# Substitutions in a two-helix minibinder against NapF

A loop proline, directly after a cysteine, marks the site on the gammaproteobacterial ferredoxin-type protein NapF where a 66-residue minibinder is modelled. All structures are predicted, and the binding outcomes are computed from their interfaces rather than measured.

Target sequence: MQKRDNNNTRRQFFRSLGGQGPIRRPPWTGDDFTERCVRCSACIDACPEQVLFHGGGGYPEIRFEHEGCSLCRACVDACEEPVFDTRRTAFPWRARIEAHCLALADIHCQSCQDACEWRAIVFSPQLGRPPRPRLNLDACTGCGACQTQCPNNAITMTSEETAHAE

Starting binder: NYYERSFRKFGFWLKIYGNAMYDVYRKGDYELLEKLAEKFIQWGEWQIRRIERDRREYIRELRRRQ

This is the structural model for those sequences.
């Protein structure tokens, strides 16, 4: 059994009880984040998109309220501890387009396609209806940009296991 | 530079909300239109703060290079 800092696991447990979902960490980090991070705030201060915040216990969290992550590596460059590993995938989650999407209600909207720098969201023509979104999970990085640009809050970030079940 | 990028985002976002709200207006769903308008206002307030911050950083960058 690997020795772990119970602080990160305990926080995730309490958040689950509140129905808020898992704690989201900066890109290129692992399950041992709270064991490695010294909470210096360098990554938060360096983020040009301002998507990194002080979370519980002073540990950085990522949130996509207004901007997505540009995958610029500024957080990696600022951190002086062995917290980041850019050889791994940046995020363990992917975008999911929910049923209340405007395009699925026959309202012209392609905001998520326009926001996605990875071309993971494309809109397919429909006979007599506005185009509808199709998501390529293999191309999605989980950067959150499409979520912030959605006028109807219809895009969430979900684990790859949940996304593939669809 | 982030200052110019912020204006590009502002224009892009304005187009997105304009198109969506117009379509919703044409369909007569005024409740949804109000909700989109509220989000548009919140978004605009955030973008102005972002543009002001990026302008200050851009000016600092120009001064460092002189």
């Amino acid at each position: 059994m690997q020795k772990r800092d119970n602080n990160n696991t305990r926080r995730q447990f309490f958040r689950s009880l509140g129905g808020q979902g898992p704690i989201r960490r900066p890109p290129w980090t692992g399950d041992d984040f709270t064991e490695r991070c010294v909470r210096c705030s360098a990554c938060i201060d360096a983020c040009p998109e301002q998507v990194l915040f002080h979370g519980g216990g002073g540990y950085p969290e990522i949130r996509f309220e207004h901007e997505g992550c540009s995958l610029c590596r500024a957080c990696v460059d600022a951190c002086e501890e062995p917290v980041f590993d850019t050889r791994r995938t940046a995020f363990p989650w992917r975008a999911r387009i929910e049923a209340h999407c405007l395009a699925l209600a026959d309202i012209h909207c392609q905001s998520c396609q326009d926001a996605c720098e990875w071309r993971a969201i494309v809109f397919s023509p429909q006979l007599g209806r506005p185009p509808r979104p199709r998501l390529n999970l293999d191309a999605c990085t989980g950067c959150g940009a499409c979520q912030t640009q959605c006028p109807n809050n219809a895009i969430t970030m979900t684990s790859e296991e949940t996304a593939h079940a669809e | 530079n982030y200052y110019e990028r912020s204006f590009r985002k502002f224009g892009f976002w304005l187009k997105i909300y304009g198109n969506a709200m117009y379509d919703v207006y044409r369909k007569g769903d005024y409740e949804l239109l109000e909700k989109l308008a509220e989000k548009f206002i919140q978004w605009g307030e955030w973008q102005i703060r972002r543009i002001e911050r990026d302008r200050r950083e851009y000016i600092r960058e120009l001064r460092r290079r002189q």

That proline, target Pro151, meets Tyr17 from the binder's first helix and Leu36 and Lys39 from its second. Helix 1 also runs along target Ile107, His108, Ser111 and Asp114, while basic residues from both helices pair with target Glu49 and Glu67. Below, target residues are marked as such, and all others belong to the binder. Each mutant is made from, and compared with, the working design, the highest-ranked sequence so far.

## Helix 2 and the target loops

W46H leaves predicted binding about unchanged and is not kept. Like tryptophan, histidine rests against target His66, and it adds a hydrogen bond to target Glu67, while Lys27 loses its bond to the backbone of target Asp106. A smaller ring appears adequate here.

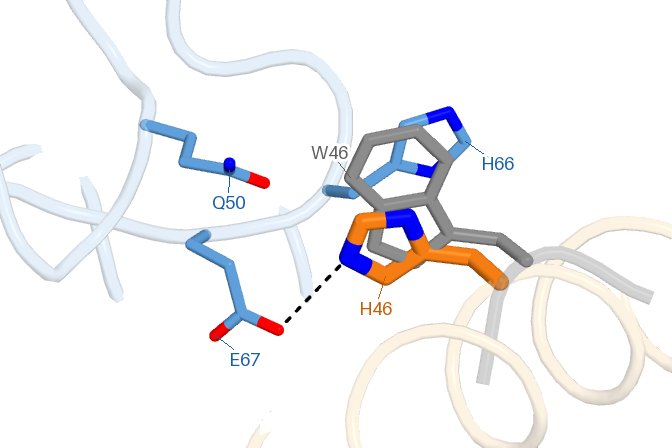
W46H beside target Gln50, His66 and Glu67, with the old side chain gray, the new one orange and target residues blue. These views use one predicted model apiece and draw its polar contacts as dashes; a bond that most other predictions lack is treated as absent in the text.

L36V ranks higher and becomes the working design. Both side chains lie against target Pro151. Elsewhere, Tyr17 and Arg53 gain hydrogen bonds to the target backbone at Gln149 and Pro48, respectively, and Asp23 loses its packing against target Ile107. The shorter valine may let the helices settle more favorably.

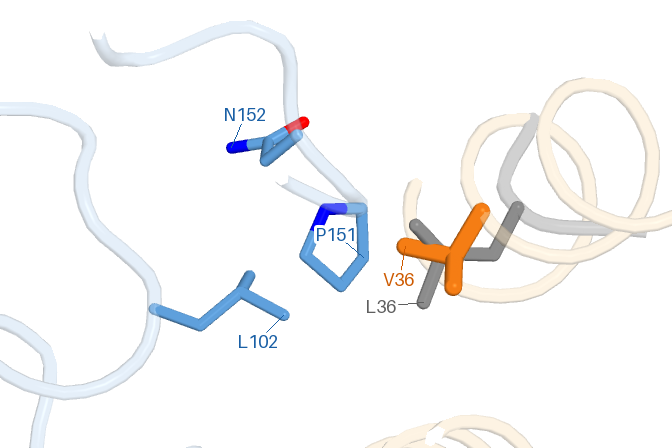
L36V with target Leu102, Pro151 and Asn152.

With W43E+Q47M, the ranking holds about level, and neither substitution is retained. Position 43 exchanges packing against target Gln149 for a hydrogen bond to target His66. Position 47 gives up its bond to target Glu67 and only grazes target Gln149. On helix 1, Ile16 gains contact with target Asp114 as Phe12 and Trp13 lose it, so gains and losses may cancel.

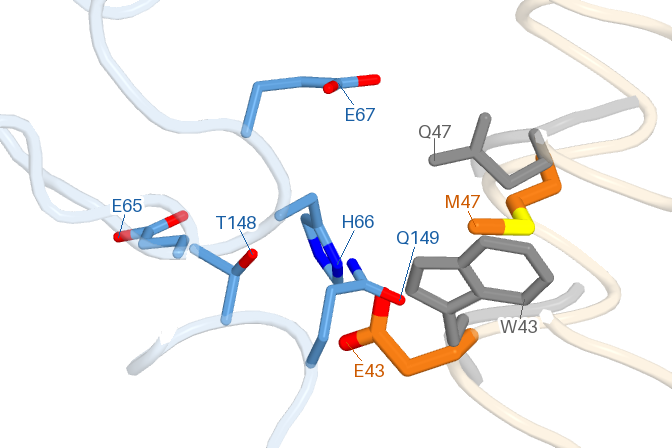
W43E+Q47M with target His66, Glu67 and Gln149.

W46T sharply reduces predicted binding and is discarded. In the working design Trp46 lies across target Gln50, His66 and Glu67, whereas the mutant cannot be placed reliably. A short, branched threonine probably cannot cover the same surface.

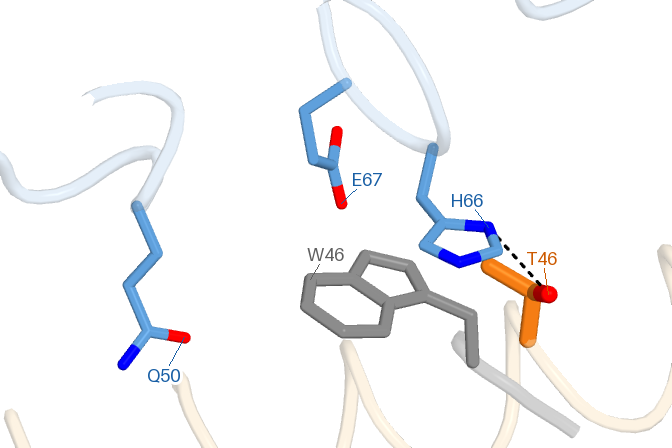
W46T near target Gln50, His66 and Glu67.

W46N ranks lower, so Trp46 stays. Again the model finds no dependable binding arrangement. Since histidine was tolerated, albeit before L36V, the position seems to need a ring more than a polar group.

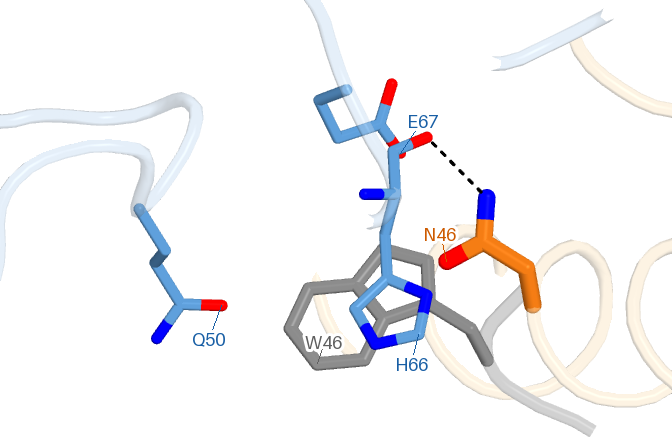
W46N near target Gln50, His66 and Glu67.

## Contacts along both helices

For Y17T+D23M, predicted binding is essentially unchanged, and the pair is set aside. Thr17 keeps neither the tyrosine's bond to the backbone of target Gln149 nor its contact with target Pro151. Met23 settles against target His108, which Asp23 only brushes in the working design, and Lys9 gains a salt bridge to target Glu49. Compensation is plausible, but the two effects cannot be separated.

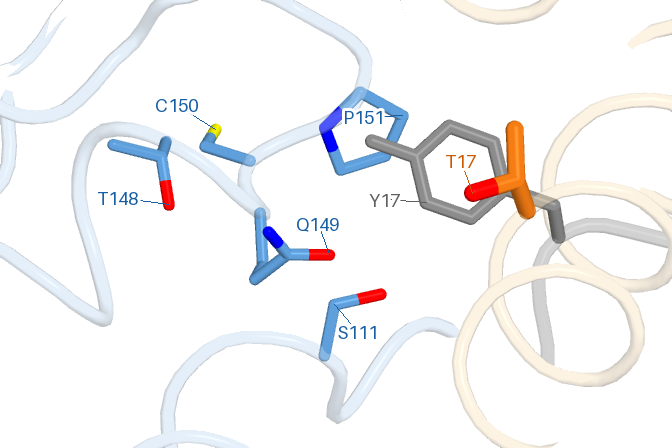
Y17T with target Gln149, Cys150 and Pro151.

R53Y ranks alongside the working design and is not adopted. Arg53 hydrogen-bonds to target Gln50 and the backbone of target Pro48, while tyrosine makes only marginal contact with target Gln50. These bonds near the end of helix 2 appear dispensable.

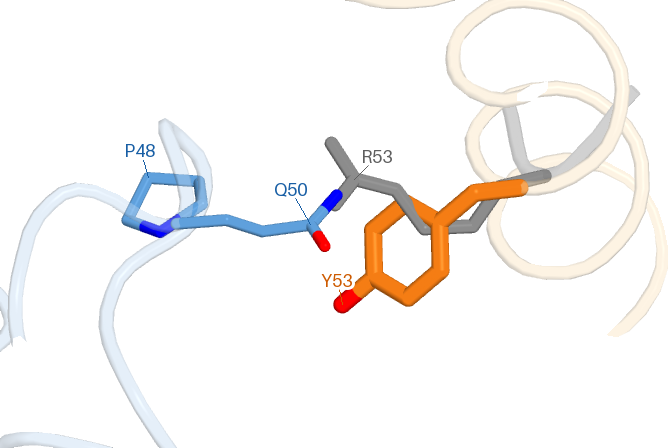
R53Y beside target Pro48 and Gln50.

The F12A mutant is less likely to bind, by the model, and is dropped. The Phe12 ring on helix 1 leans against target Asp114, and with only a methyl group there the binder's placement becomes uncertain. The ring's bulk may help seat this helix.

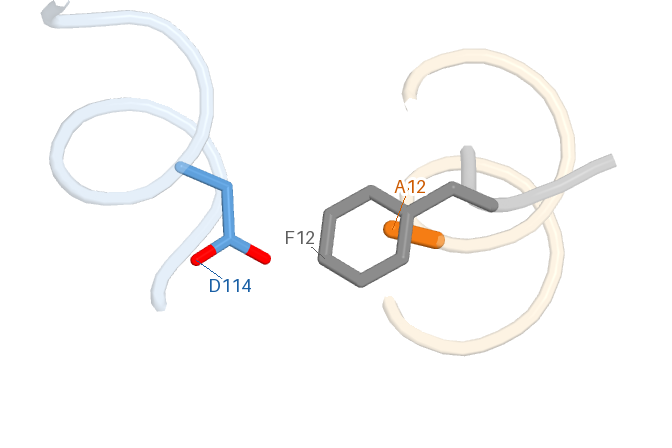
F12A beside target Asp114.

Q47M alone makes no clear difference to the ranking, and glutamine stays. Methionine cannot reproduce the hydrogen bond to target Glu67 and scarcely meets that residue, which suggests that the bond contributes little.

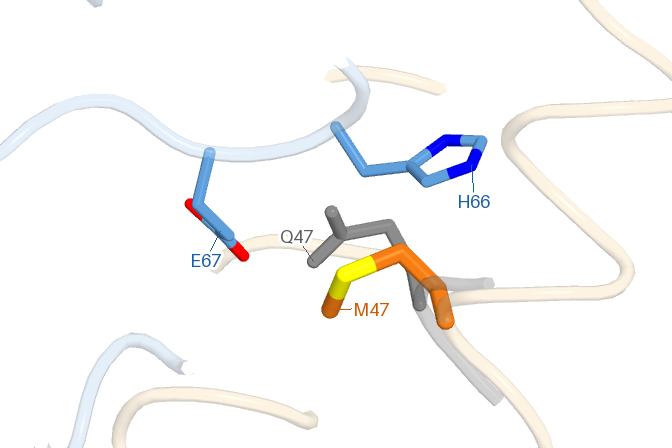
Q47M with target His66 and Glu67.

Predicted binding is reduced for Y17L+K27Y, which is rejected. Neither new side chain holds a stable contact: position 17 lets go of target Gln149 and Pro151, and position 27 of target Asp106 and Ile107. The binder shifts, and Trp13 also loses packing. The earlier tolerance of Y17T casts suspicion on K27Y, but neither substitution is isolated.

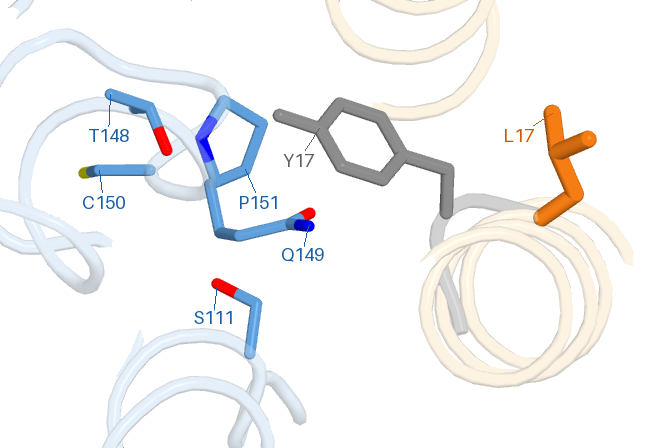
Y17L with target Gln149, Cys150 and Pro151.

K39E ranks far lower and is not carried forward. Lys39 lies against target Pro151 and hydrogen-bonds to target Asn153 and the backbone of target Cys150. The mutant yields no trustworthy complex. Glutamate is shorter, oppositely charged and unable to donate hydrogen bonds, so it probably cannot hold this loop as lysine does.

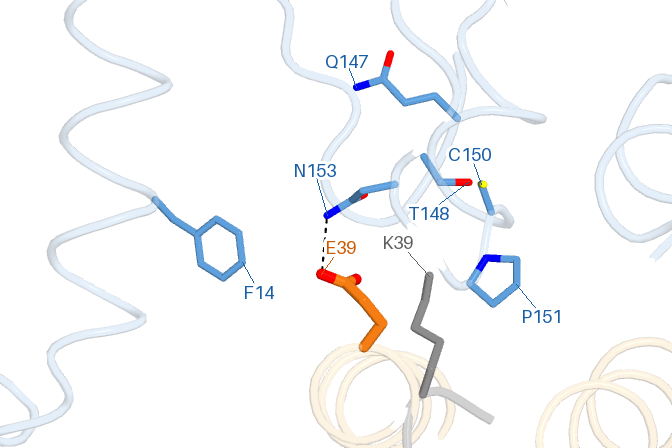
K39E with target Cys150, Pro151 and Asn153.

## Around target Ser111 and Gln149

I16N greatly improves predicted binding and enters the working design. Isoleucine simply rests on target Ser111. Asparagine fits against target Gln110 and Ser111, hydrogen-bonds to the backbone of both, and also bonds to target Asp114. Its amide, both donor and acceptor, seems to satisfy polar groups that a hydrocarbon cannot. Nearby, Lys15 gains a salt bridge to target Asp114 and Ala20 a backbone-to-backbone bond with target His108, while Trp13 loses its packing.

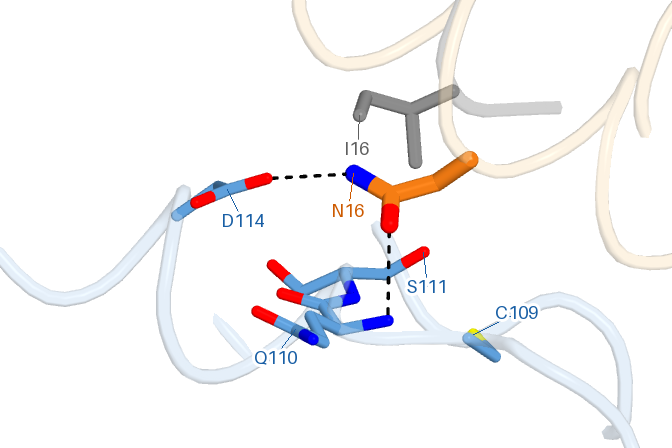
I16N with target Gln110, Ser111 and Asp114.

With W43E alone, the binder is more likely to bind, by the model, and the substitution is kept. Packing against target Gln149 gives way to hydrogen bonds with target His66 and Gln149, apparently outweighing losses that include the contact of Val36 with target Pro151. The neutral result of W43E+Q47M could reflect either the methionine or the absence of Asn16.

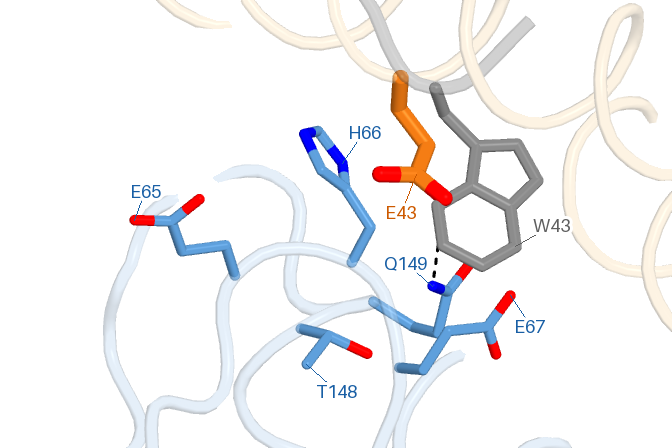
W43E with target His66, Glu67 and Gln149.

E43Q ranks about the same, so Glu43 remains. Glutamine keeps the bond to target Gln149 and exchanges target His66 for the backbone of target Thr148. Hydrogen bonding therefore seems to matter more than negative charge here.

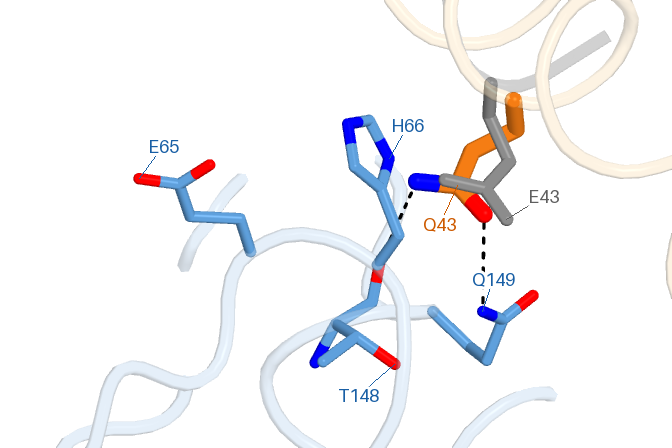
E43Q with target His66, Thr148 and Gln149.

N16H reduces predicted binding, and asparagine is retained. Histidine still bonds to target Asp114 and the backbone of target Gln110, but the bond to the backbone of target Ser111 disappears, as does the Lys15 salt bridge. Polarity alone appears insufficient, and the bulkier ring may fit this stretch less precisely.

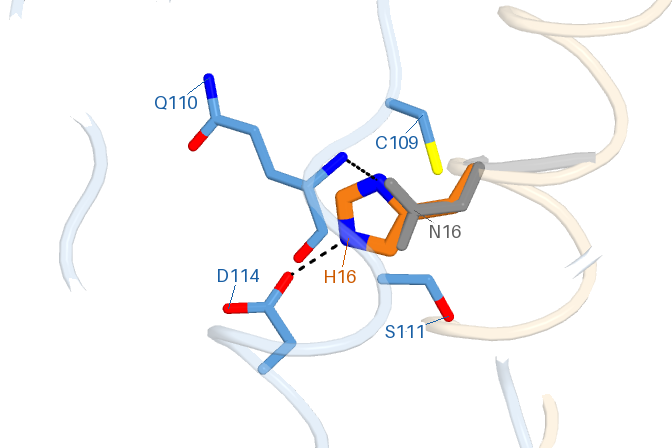
N16H with target Gln110, Ser111 and Asp114.

## The target loops at Ile107 and His66

After V24L, predicted binding is much as before, and valine stays. Either side chain contacts target Ile107, suggesting room for an extra carbon. Lys27 gains a bond to the backbone of target Ala105, while Glu43 loses its bond to target Gln149.

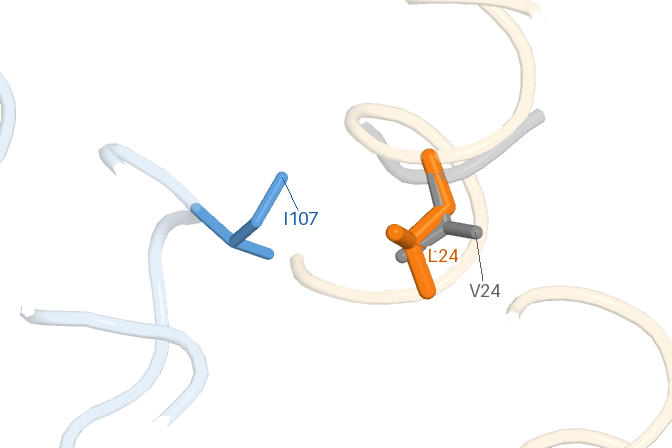
V24L beside target Ile107.

K27A makes the binder much less likely to bind, by the model, and is discarded. Alanine touches target Ile107 just as lysine does, so the local contacts do not explain the result. Farther along the helix, however, Asn16 loses its bonds to the target backbone at Gln110 and Ser111. Lys27 may help keep helix 1 aligned for those bonds, and new salt bridges from Arg5 and Lys9 apparently do not compensate.

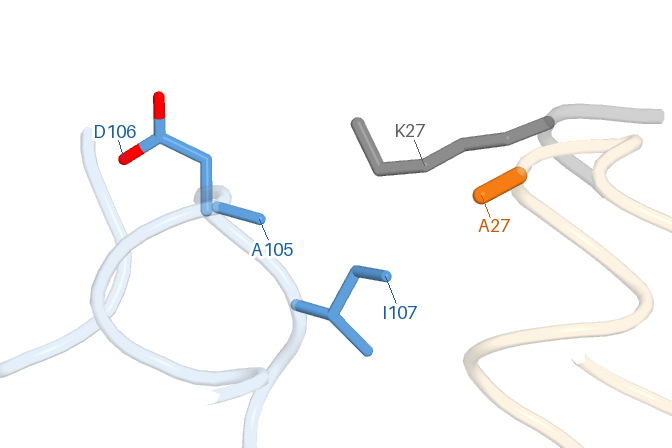
K27A with target Ala105, Asp106 and Ile107.

W13T+W46Y ranks higher, and both substitutions are adopted. Trp13 has no consistent target contact in the working design, whereas Thr13 hydrogen-bonds to target Gln149. Tyr46 preserves the tryptophan's packing against target His66 and Glu67 and its bond to the latter. Lys9 and Tyr17 gain bonds to the target backbone at His66 and Gln149, respectively. The added polar contacts may explain the gain, but neither substitution can be credited alone.

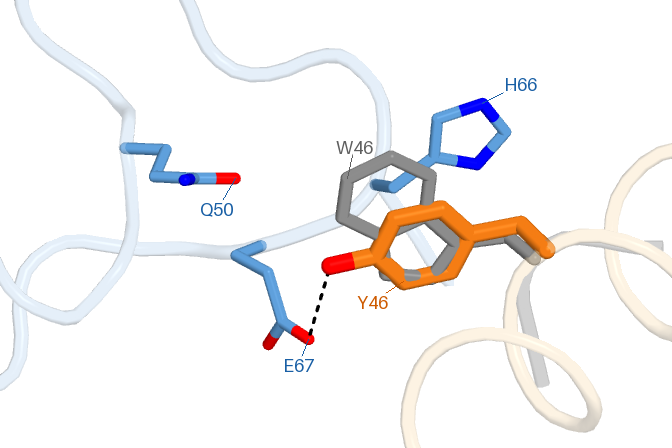
W46Y with target Gln50, His66 and Glu67.

## The whole interface

The best design overall carries W13T+I16N+L36V+W43E+W46Y. It ranks far above the starting binder, and its interface is predicted with confidence.

Final binder: NYYERSFRKFGFTLKNYGNAMYDVYRKGDYELLEKVAEKFIQEGEYQIRRIERDRREYIRELRRRQ

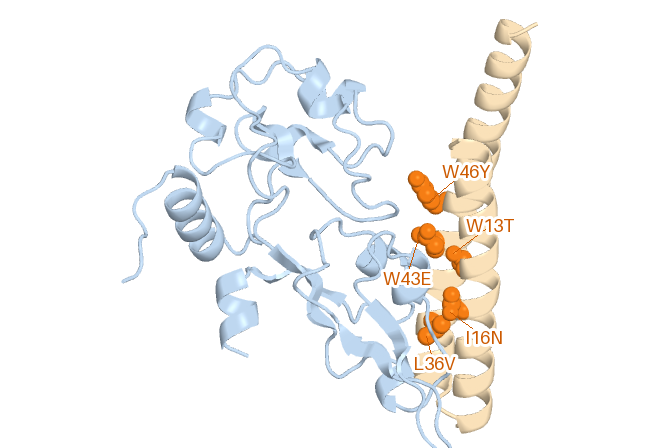
The final complex, with the target pale blue, the binder pale orange and side chains that differ from the start as orange spheres.

The predictions favor a binder that meets this largely polar site with well-placed hydrogen bonds, particularly to the target backbone. On helix 1, they favor a compact amide at position 16, facing target Gln110, Ser111 and Asp114, supported by the ring of Phe12 and the long side chain of Lys27. On helix 2, they favor valine over leucine at 36 and lysine at 39, both against target Pro151. Position 43 does best with glutamate or glutamine near target Gln149, and position 46 with an aromatic ring against target His66. Thr13 is favored in combination with Tyr46.

Positions 24, 47 and 53 tolerate the replacements tried. The predictions argue against trimming Phe12 or Lys27 to alanine, reversing the charge at 39, placing threonine or asparagine at 46, combining Y17L with K27Y, and using isoleucine or histidine in place of Asn16.